# Side-chain changes in a minibinder against a bacterial DUF2271 domain-containing protein

The target was a bacterial DUF2271 domain-containing protein with the sequence: MQKKPWDSSLELLINFELSAPTQGFYRRPYVAVWIEDKEGSPVRTLELWYQQGRGVRWLRHLSAWLRGEQLRKLADGGDLTATASSPTRQPGKYSVAWDGKDDMKKLASQGEYFIAIEVAQEHGPYELLRKGFPLTNKPLKADLGGNSQIKSASIELRKKR

The starting minibinder had the sequence: MSAKELLAQLFREIAKEQKKKLSPKEYKELLKEMRPWFKVFYLALKRKVRRNGEISEEEIDKRAEAMGELASELFNSDKEYLIKMFKKMLKAL

Modelled complex:
């Protein structure tokens, strides 16, 4: 079956809220947000929050993202940590838009994908939220739920503004 | 033998050899680590071949070397043997 290209006038809006600490010591978590294809191969890294320069060893805490990055490097080369990363952030609400392009800037085909949000605290809790969704040219709104470190997450497939 | 079956056989060989060197606790942790990495290596075998339908000898050599280096580092295993095995798997696809 031939795959239909996705419509470049659309975007996937990803909303998530990092939980505030309830008890104990808190460090701002390392966070990764990325898209996988239906087989689990990485498609696009959207967010990677860690401290460059001294935070390389802490990428091991983002173990699911790191394994996908190793797969991408085996196939395409390069290193996303230098170009995709930004500082860690406080608890709160965040929005990320995916333009439908993979890490090589090629537009994705329609089909089944996963959104992944991984949150890891230094010497603290770890969570991975990973949910499937259909990438089509039709509107979509979906609640992704949450976990102990992600109070809520949702996606919306919409026309770019 | 399919590339997936060859990979499974290779992972069993690695586990068998490491069992001789590791404590029972270390071995248990190795097995836990190997499970998610199996998927990574399997997808690496499939990714370019499926999309292109054909992969050059040069790209096979580069991919096999990279895969062998990574697996050798992860599992403390003979790099040259792993490169040979990954090359065999890539050619089987």
């Amino acid at each position: 079956m031939q795959k239909k290209p996705w419509d470049s006038s659309l975007e996937l809006l990803i909303n998530f809220e990092l939980s505030a600490p309830t008890q104990g010591f808190y460090r701002r978590p390392y966070v990764a947000v990325w898209i996988e294809d239906k087989e689990g191969s990485p498609v696009r890294t959207l967010e990677l929050w860690y401290q460059q320069g001294r935070g390389v060893r802490w990428l091991r805490h983002l173990s699911a993202w790191l394994r996908g990055e190793q797969l991408r490097k085996l196939a395409d080369g390069g290193d996303l940590t230098a170009t995709a990363s930004s500082p860690t952030r406080q608890p709160g609400k965040y929005s990320v838009a995916w333009d439908g392009k993979d890490d090589m800037k090629k537009l994705a085909s329609q089909g089944e994908y996963f959104i992944a949000i991984e949150v890891a605290q230094e010497h603290g809790p770890y969570e991975l939220l990973r949910k499937g969704f259909p990438l089509t040219n039709k509107p979509l709104k979906a609640d992704l739920g949450g976990n102990s470190q992600i109070k809520s997450a949702s996606i919306e497939l919409r026309k770019k503004r | 033998m399919s590339a997936k079956e060859l990979l499974a056989q290779l992972f069993r060989e690695i586990a068998k050899e490491q069992k001789k060197k590791l404590s029972p606790k270390e071995y248990k942790e190795l097995l836990k680590e190997m499970r998610p990495w199996f998927k990574v290596f399997y997808l690496a075998l499939k990714r370019k071949v499926r999309r292109n339908g054909e992969i050059s000898e040069e790209e096979i050599d580069k991919r096999a070397e990279a895969m062998g280096e990574l697996a050798s580092e992860l599992f403390n295993s003979d790099k040259e043997y792993l490169i040979k095995m990954f090359k065999k798997m890539l050619k089987a696809l």

None of the binders described here was made or assayed, and all structures and effects on binding are computed predictions.

## Helix 3 and the near end of helix 2

The first step put lysine in place of the binder's Glu73, and the predicted effect was positive. Neither side chain at this helix 3 position kept a steady contact with the target, and the binder's Arg63 lost its hydrogen bond to the backbone of target Leu74. The contacts therefore did not explain the gain. The variant became the working design.

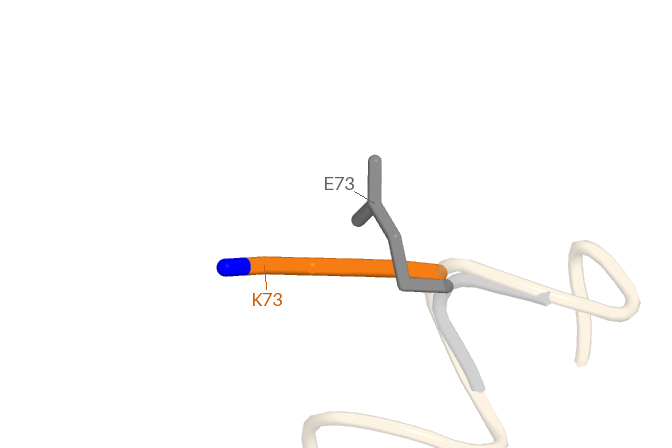
Lysine (orange) in place of the binder's Glu73 (gray), with no target residue, blue in other close-ups, near enough to be drawn. Here and below, any dashes link polar atoms that lie close in one sampled model; the text counts only contacts that most of the models share.

The next step combined lysine in place of Glu26, leucine in place of Pro36 and phenylalanine in place of Leu70, and predicted affinity rose. Position 26 had no lasting contact either way, while Leu36 lay against target Arg67 as the proline had. The binder's Leu70 had most recently rested on target Leu74, whereas Phe70 spanned both that residue and target Gln70. Broader coverage by the ring may have helped, as may removing a proline from helix 2, but neither was isolated. All three changes were carried forward.

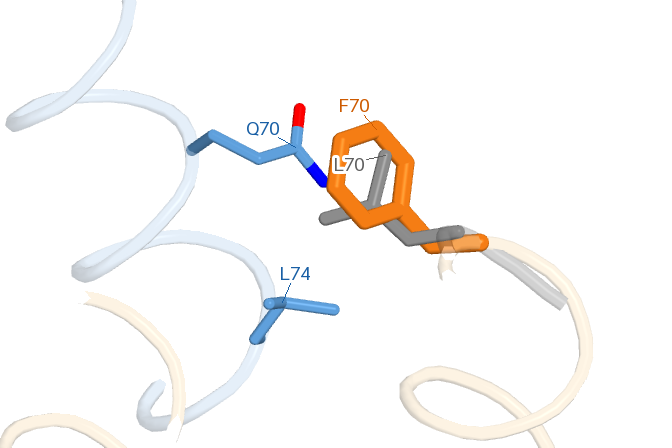
Phenylalanine in place of the binder's Leu70, with target Gln70 and Leu74.

Tyrosine in place of Trp37 was predicted to be strongly deleterious. The tryptophan, on helix 2, had lain against target Arg67 and Gln70, and the variant could not be placed on the target with confidence. Loss of the broad indole surface was a possible cause, though there were no reliable new contacts to support it. Trp37 was retained.

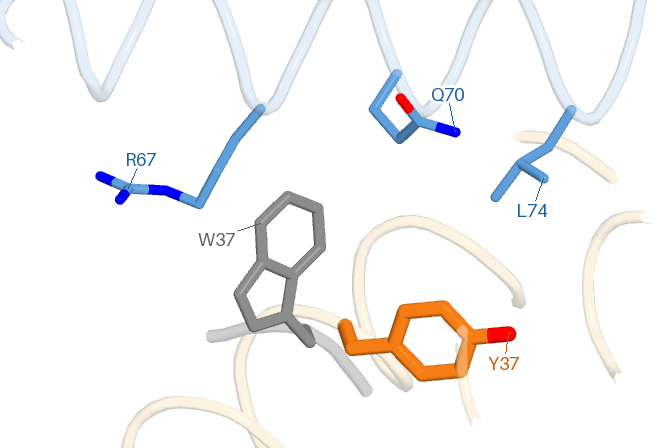
Tyrosine in place of Trp37, laid onto the earlier design's pose beside target Arg67, Gln70 and Leu74.

With methionine in place of Phe70, predicted affinity fell sharply. Methionine still touched target Gln70 and Leu74, and the binder even gained contacts elsewhere, including hydrogen bonds from Lys39 and Lys48 to the backbone of target Glu39 and Ala75, respectively. These contacts did not account for the fall, although a rigid ring may fit this surface better than a flexible chain. The working design kept Phe70.

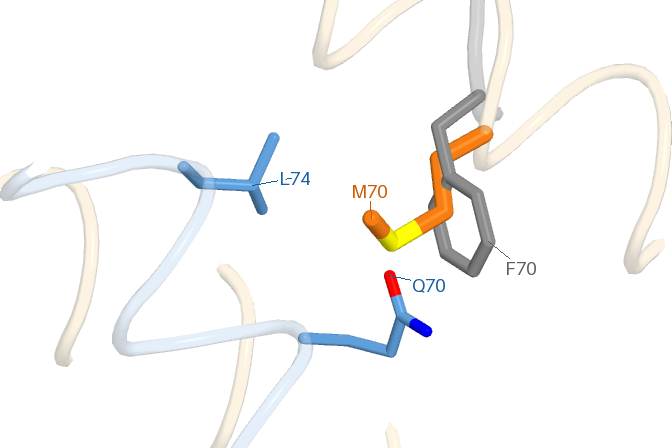
Methionine in place of Phe70, next to target Gln70 and Leu74.

## The binder surface along the target helix

Valine in place of Lys48 was predicted to be beneficial. The lysine, on helix 2, had no stable partner, whereas valine settled against target Ala75. The binder's Arg63 also exchanged a hydrogen bond to the backbone of target Ala75 for one to that of target Lys73. A compact nonpolar side chain plausibly suited the alanine's methyl group better than a long, charged one. Val48 entered the working design.

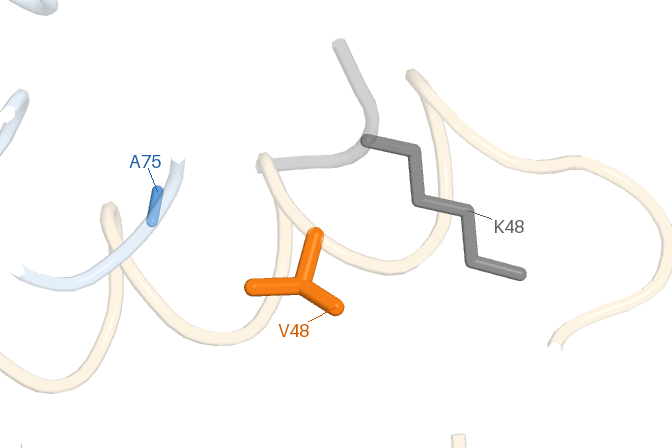
Valine in place of Lys48, with target Ala75.

Asparagine in place of Leu43, tryptophan in place of Arg63 and leucine in place of Ala66 together had a strongly negative predicted effect. Leu43 had contacted target Glu39 and Leu71, Arg63 had hydrogen-bonded to the target backbone at Lys73 and Leu74, and Ala66 had only grazed that leucine. No reliable binding arrangement emerged for the variant. Polarity at position 43 or added bulk on helix 3 could have been responsible, and the set was discarded.

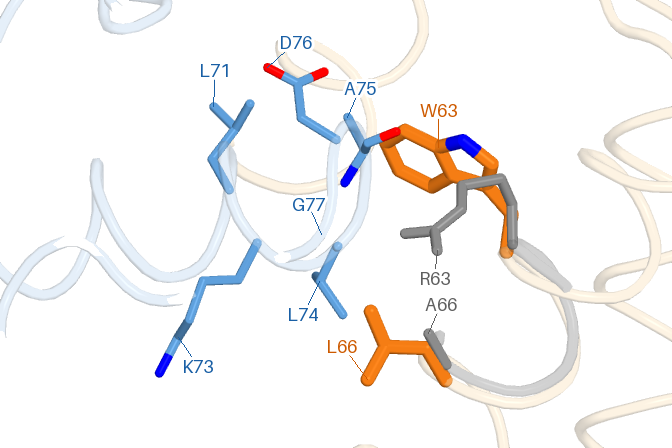
Tryptophan in place of Arg63 and leucine in place of Ala66, laid onto the earlier design's pose with target Leu71 and Lys73 through Gly77.

Another step placed tyrosine in place of Leu36, tryptophan in place of Leu43 and glutamate in place of Arg63. Predicted affinity fell steeply, and the binder's position on the target became uncertain. Leu36 had met target Arg67, and Leu43 target Glu39 and Leu71, where larger rings may have fitted poorly. Glutamate, moreover, could not donate the hydrogen bonds that arginine had offered the target backbone. These causes could not be separated, and none of the changes was kept.

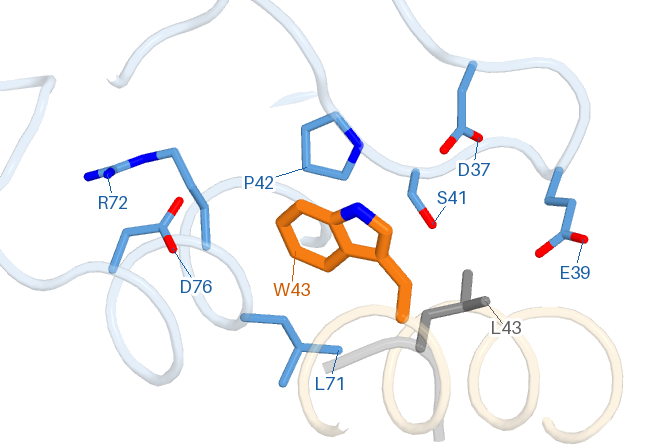
Tryptophan in place of Leu43, among target residues including Glu39, Ser41, Pro42 and Leu71.

Tyrosine in place of Trp37 was then tried on the design containing Val48, and was predicted to be neutral. The smaller ring kept the contact with target Arg67 but gave up that with Gln70. Since only Val48 distinguished this background from the earlier one, the valine may have made the interface less dependent on tryptophan, although variability in the predictions could also have contributed. The working design was unchanged.

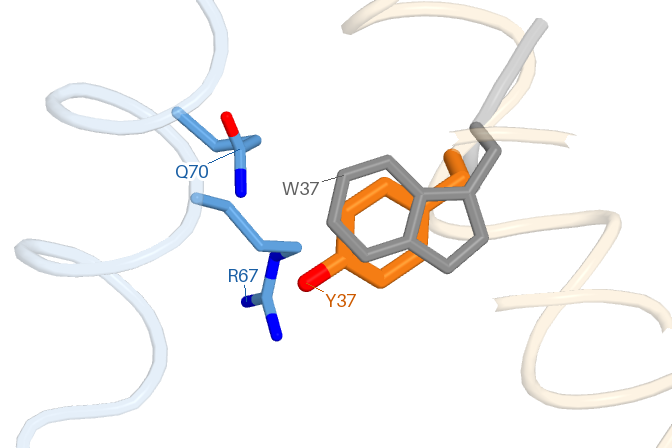
Tyrosine in place of Trp37, with target Arg67 and Gln70.

Isoleucine in place of Val49 left predicted affinity about where it had been. Although adjacent to Val48 on helix 2, neither residue engaged the target consistently, so the extra carbon presumably had little to act on. Valine stayed.

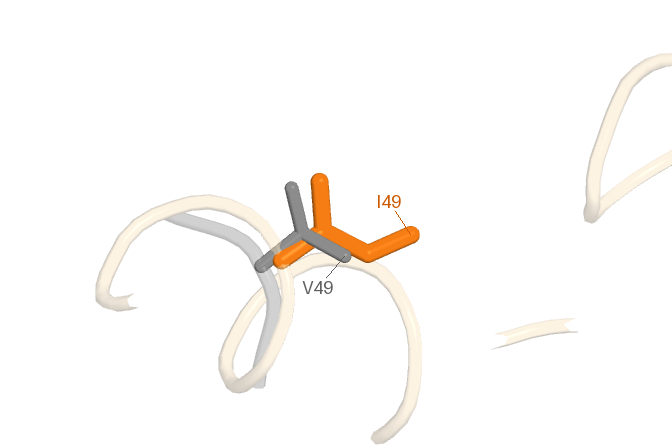
Isoleucine in place of Val49, with no target residue close enough to be drawn.

## Around target Leu71 and Leu74

For tryptophan in place of Val40, the predicted effect was negative. Valine had sat against target Arg67 and Leu71; tryptophan also reached Gln70 and Leu74 and hydrogen-bonded to the Arg67 backbone. The binder's Arg47 gained contact with target Arg72, but Trp37 lost target Gln70 and Phe41 lost target Leu74. The large ring thus appeared to make its contacts at the expense of its neighbours on helix 2, and it was not adopted.

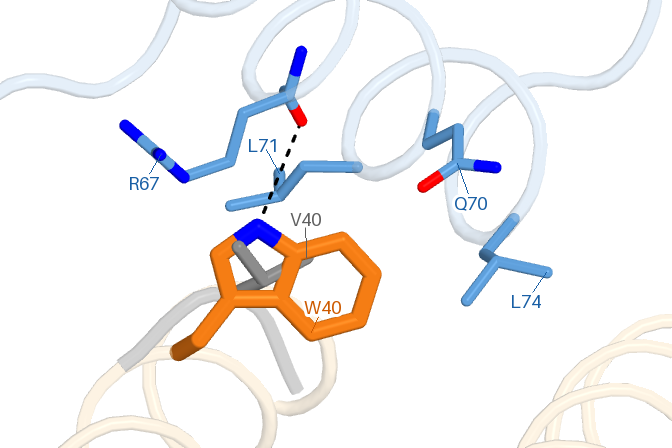
Tryptophan in place of Val40, with target Arg67, Gln70, Leu71 and Leu74.

Leucine in place of Phe41, isoleucine in place of Arg63 and arginine in place of Phe70 were jointly predicted to be highly deleterious. Leu41 still met target Leu74, but Ile63 preserved none of the arginine's contacts. Arg70 left target Gln70, hydrogen-bonded to the target backbone at Leu74 and Ala75, and lay against Leu74 and Gly77. Meanwhile, Trp37 parted from target Arg67, and Leu43 from target Glu39. Backbone bonding from a new position seemingly did not compensate for the combined losses, and the variant was set aside.

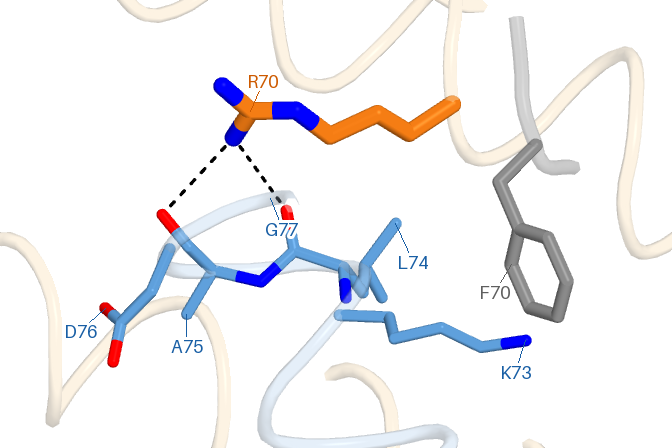
Arginine in place of Phe70, with the old binder laid onto the new pose beside target Lys73 through Gly77.

With asparagine in place of Lys39, phenylalanine in place of Ala44 and tyrosine in place of Arg50, predicted affinity fell greatly. Target Glu39 lost both its salt bridge with Arg50 and its marginal contact with the binder's Lys39, and neither replacement found a steady partner. Phe44 extended the alanine's contact with target Leu71 to Leu74 and Ala75, but the binder's Phe41 and Met67 came away from Leu74, and Arg63 lost its bond to target Lys73. Crowding and the lost charge pair were both plausible causes. The changes were dropped.

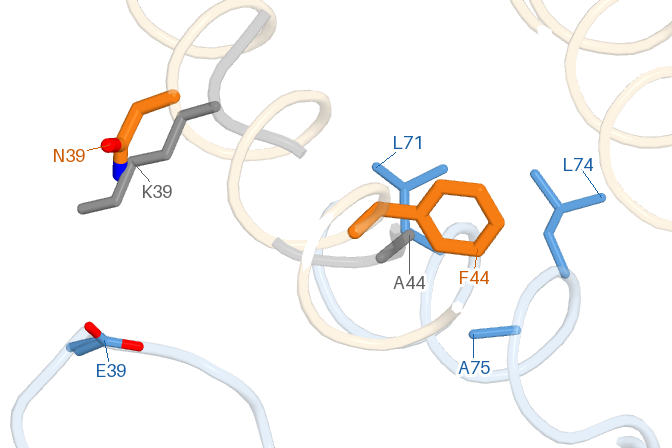
Phenylalanine in place of Ala44 and asparagine in place of Lys39, with target Glu39, Leu71, Leu74 and Ala75.

## The acidic side of the site

Glutamate in place of Arg51 was predicted to be neutral. The arginine, on helix 2, had formed a salt bridge with target Asp76 and a hydrogen bond to the backbone of target Ala75. Glutamate gave these up and brought a like charge close to the aspartate. The contacts did not explain this tolerance, though water can screen charges at an interface's edge. Arg51 remained.

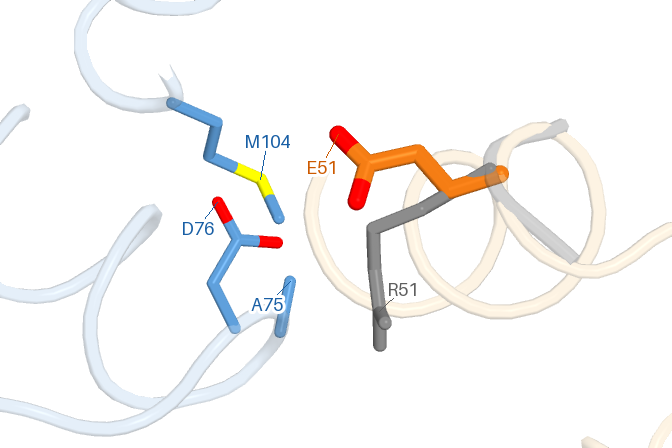
Glutamate in place of Arg51, with target Ala75, Asp76 and Met104.

Methionine in place of Leu43, tryptophan in place of Ala44 and asparagine in place of Arg50 had a large negative predicted effect. Position 43 shifted from target Glu39 and Leu71 to the loop residues Gly40 and Ser41, and Asn50 could not sustain the salt bridge to Glu39. Trp44 covered target Leu71, Leu74 and Ala75, while the binder's Trp37, Phe41 and Arg63 lost their contacts with target Gln70, Leu74 and Lys73, respectively. As before, bulk at position 44 coincided with removal of Arg50, so neither could be blamed alone. The working design stood.

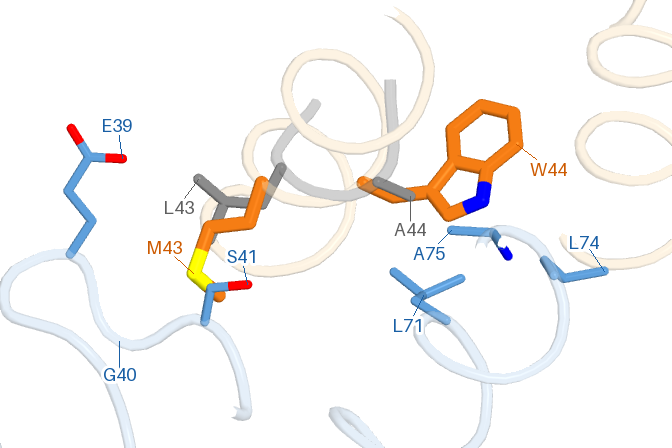
Methionine in place of Leu43 and tryptophan in place of Ala44, with target Glu39 through Ser41, Leu71, Leu74 and Ala75.

## The two ends of the helical patch

Tyrosine in place of Arg63 was predicted to be deleterious. Arginine had hydrogen-bonded to the target backbone at Lys73 and Leu74 and rested on Ala75, whereas tyrosine only brushed Leu74 and Ala75. The binder's Met67 also lost target Leu74. Backbone carbonyls near the end of a helix often lack partners, which probably favoured a long, positively charged donor here. Arg63 was kept.

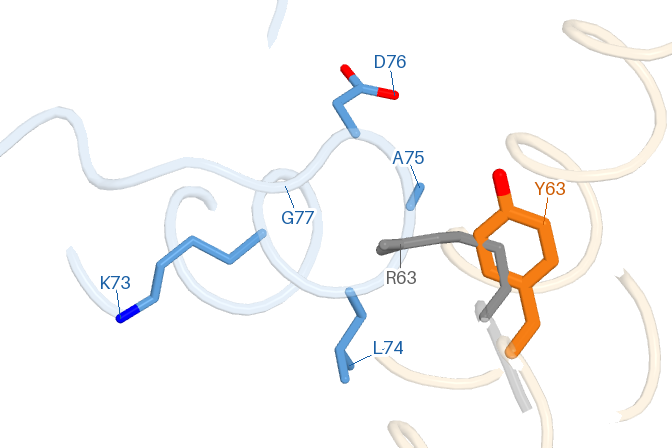
Tyrosine in place of Arg63, with target Lys73 through Gly77.

With serine in place of Trp37, predicted affinity was essentially unchanged. Serine scarcely reached target Arg67 and no longer met Gln70. This agreed with the neutral tyrosine result and suggested that, with Val48 present, the indole's contacts were dispensable. The change was not carried forward.

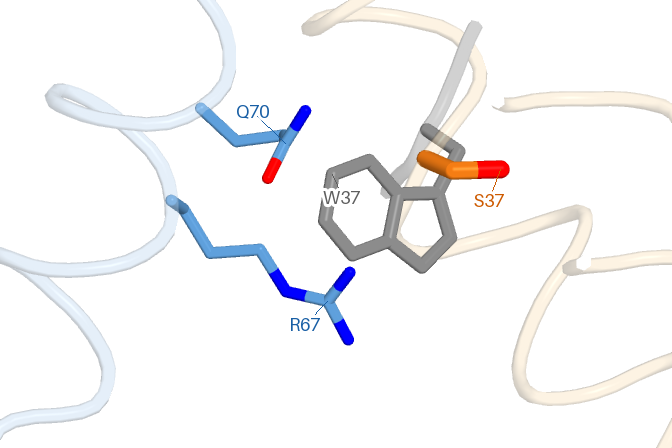
Serine in place of Trp37, with target Arg67 and Gln70.

## The interface as a whole

The best design overall came from the fifth step and carried Lys26, Leu36, Val48, Phe70 and Lys73. Its predicted binding was far better than that of the starting design, and its sequence was: MSAKELLAQLFREIAKEQKKKLSPKKYKELLKEMRLWFKVFYLALKRVVRRNGEISEEEIDKRAEAMGEFASKLFNSDKEYLIKMFKKMLKAL

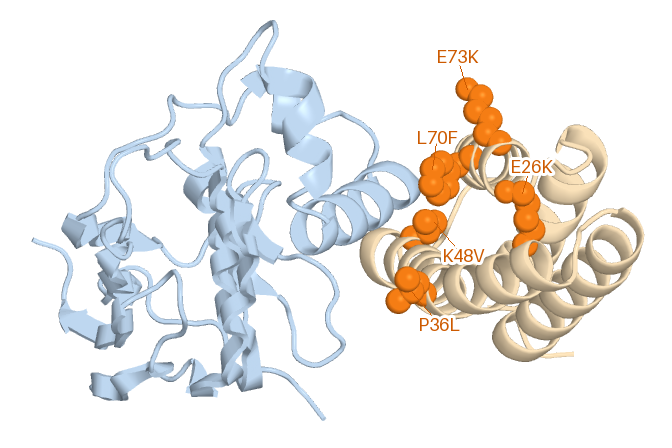
The final complex, with the target in pale blue, the binder in pale orange and side chains differing from the start as orange spheres.

The predictions favoured a closely fitted nonpolar surface over target Leu71, Leu74 and Ala75. On the binder, this meant compact side chains at positions 40, 44 and 48, alongside Phe41, Leu43 and Met67, and an aromatic ring at position 70. Single changes supported Val40, Val48 and Phe70 most directly. Leu36 and Trp37 covered target Arg67, although position 37 accepted smaller residues once Val48 was present.

Around this core, the favoured design was basic. Arg63 donated hydrogen bonds to the end of the target helix, and every variant lacking it was predicted to bind less well. Lys46 and Arg50 paired with target Glu39, and Arg47 and Arg51 with target Asp76, though Lys46 and Arg47 were never varied and Arg51 proved replaceable.

The predictions argued against tryptophan at position 40, methionine at position 70 and combinations that replaced Leu43 or enlarged Ala44 while removing Arg50. They favoured side chains that left their neighbours' packing intact over bulky ones that gained contacts at its expense.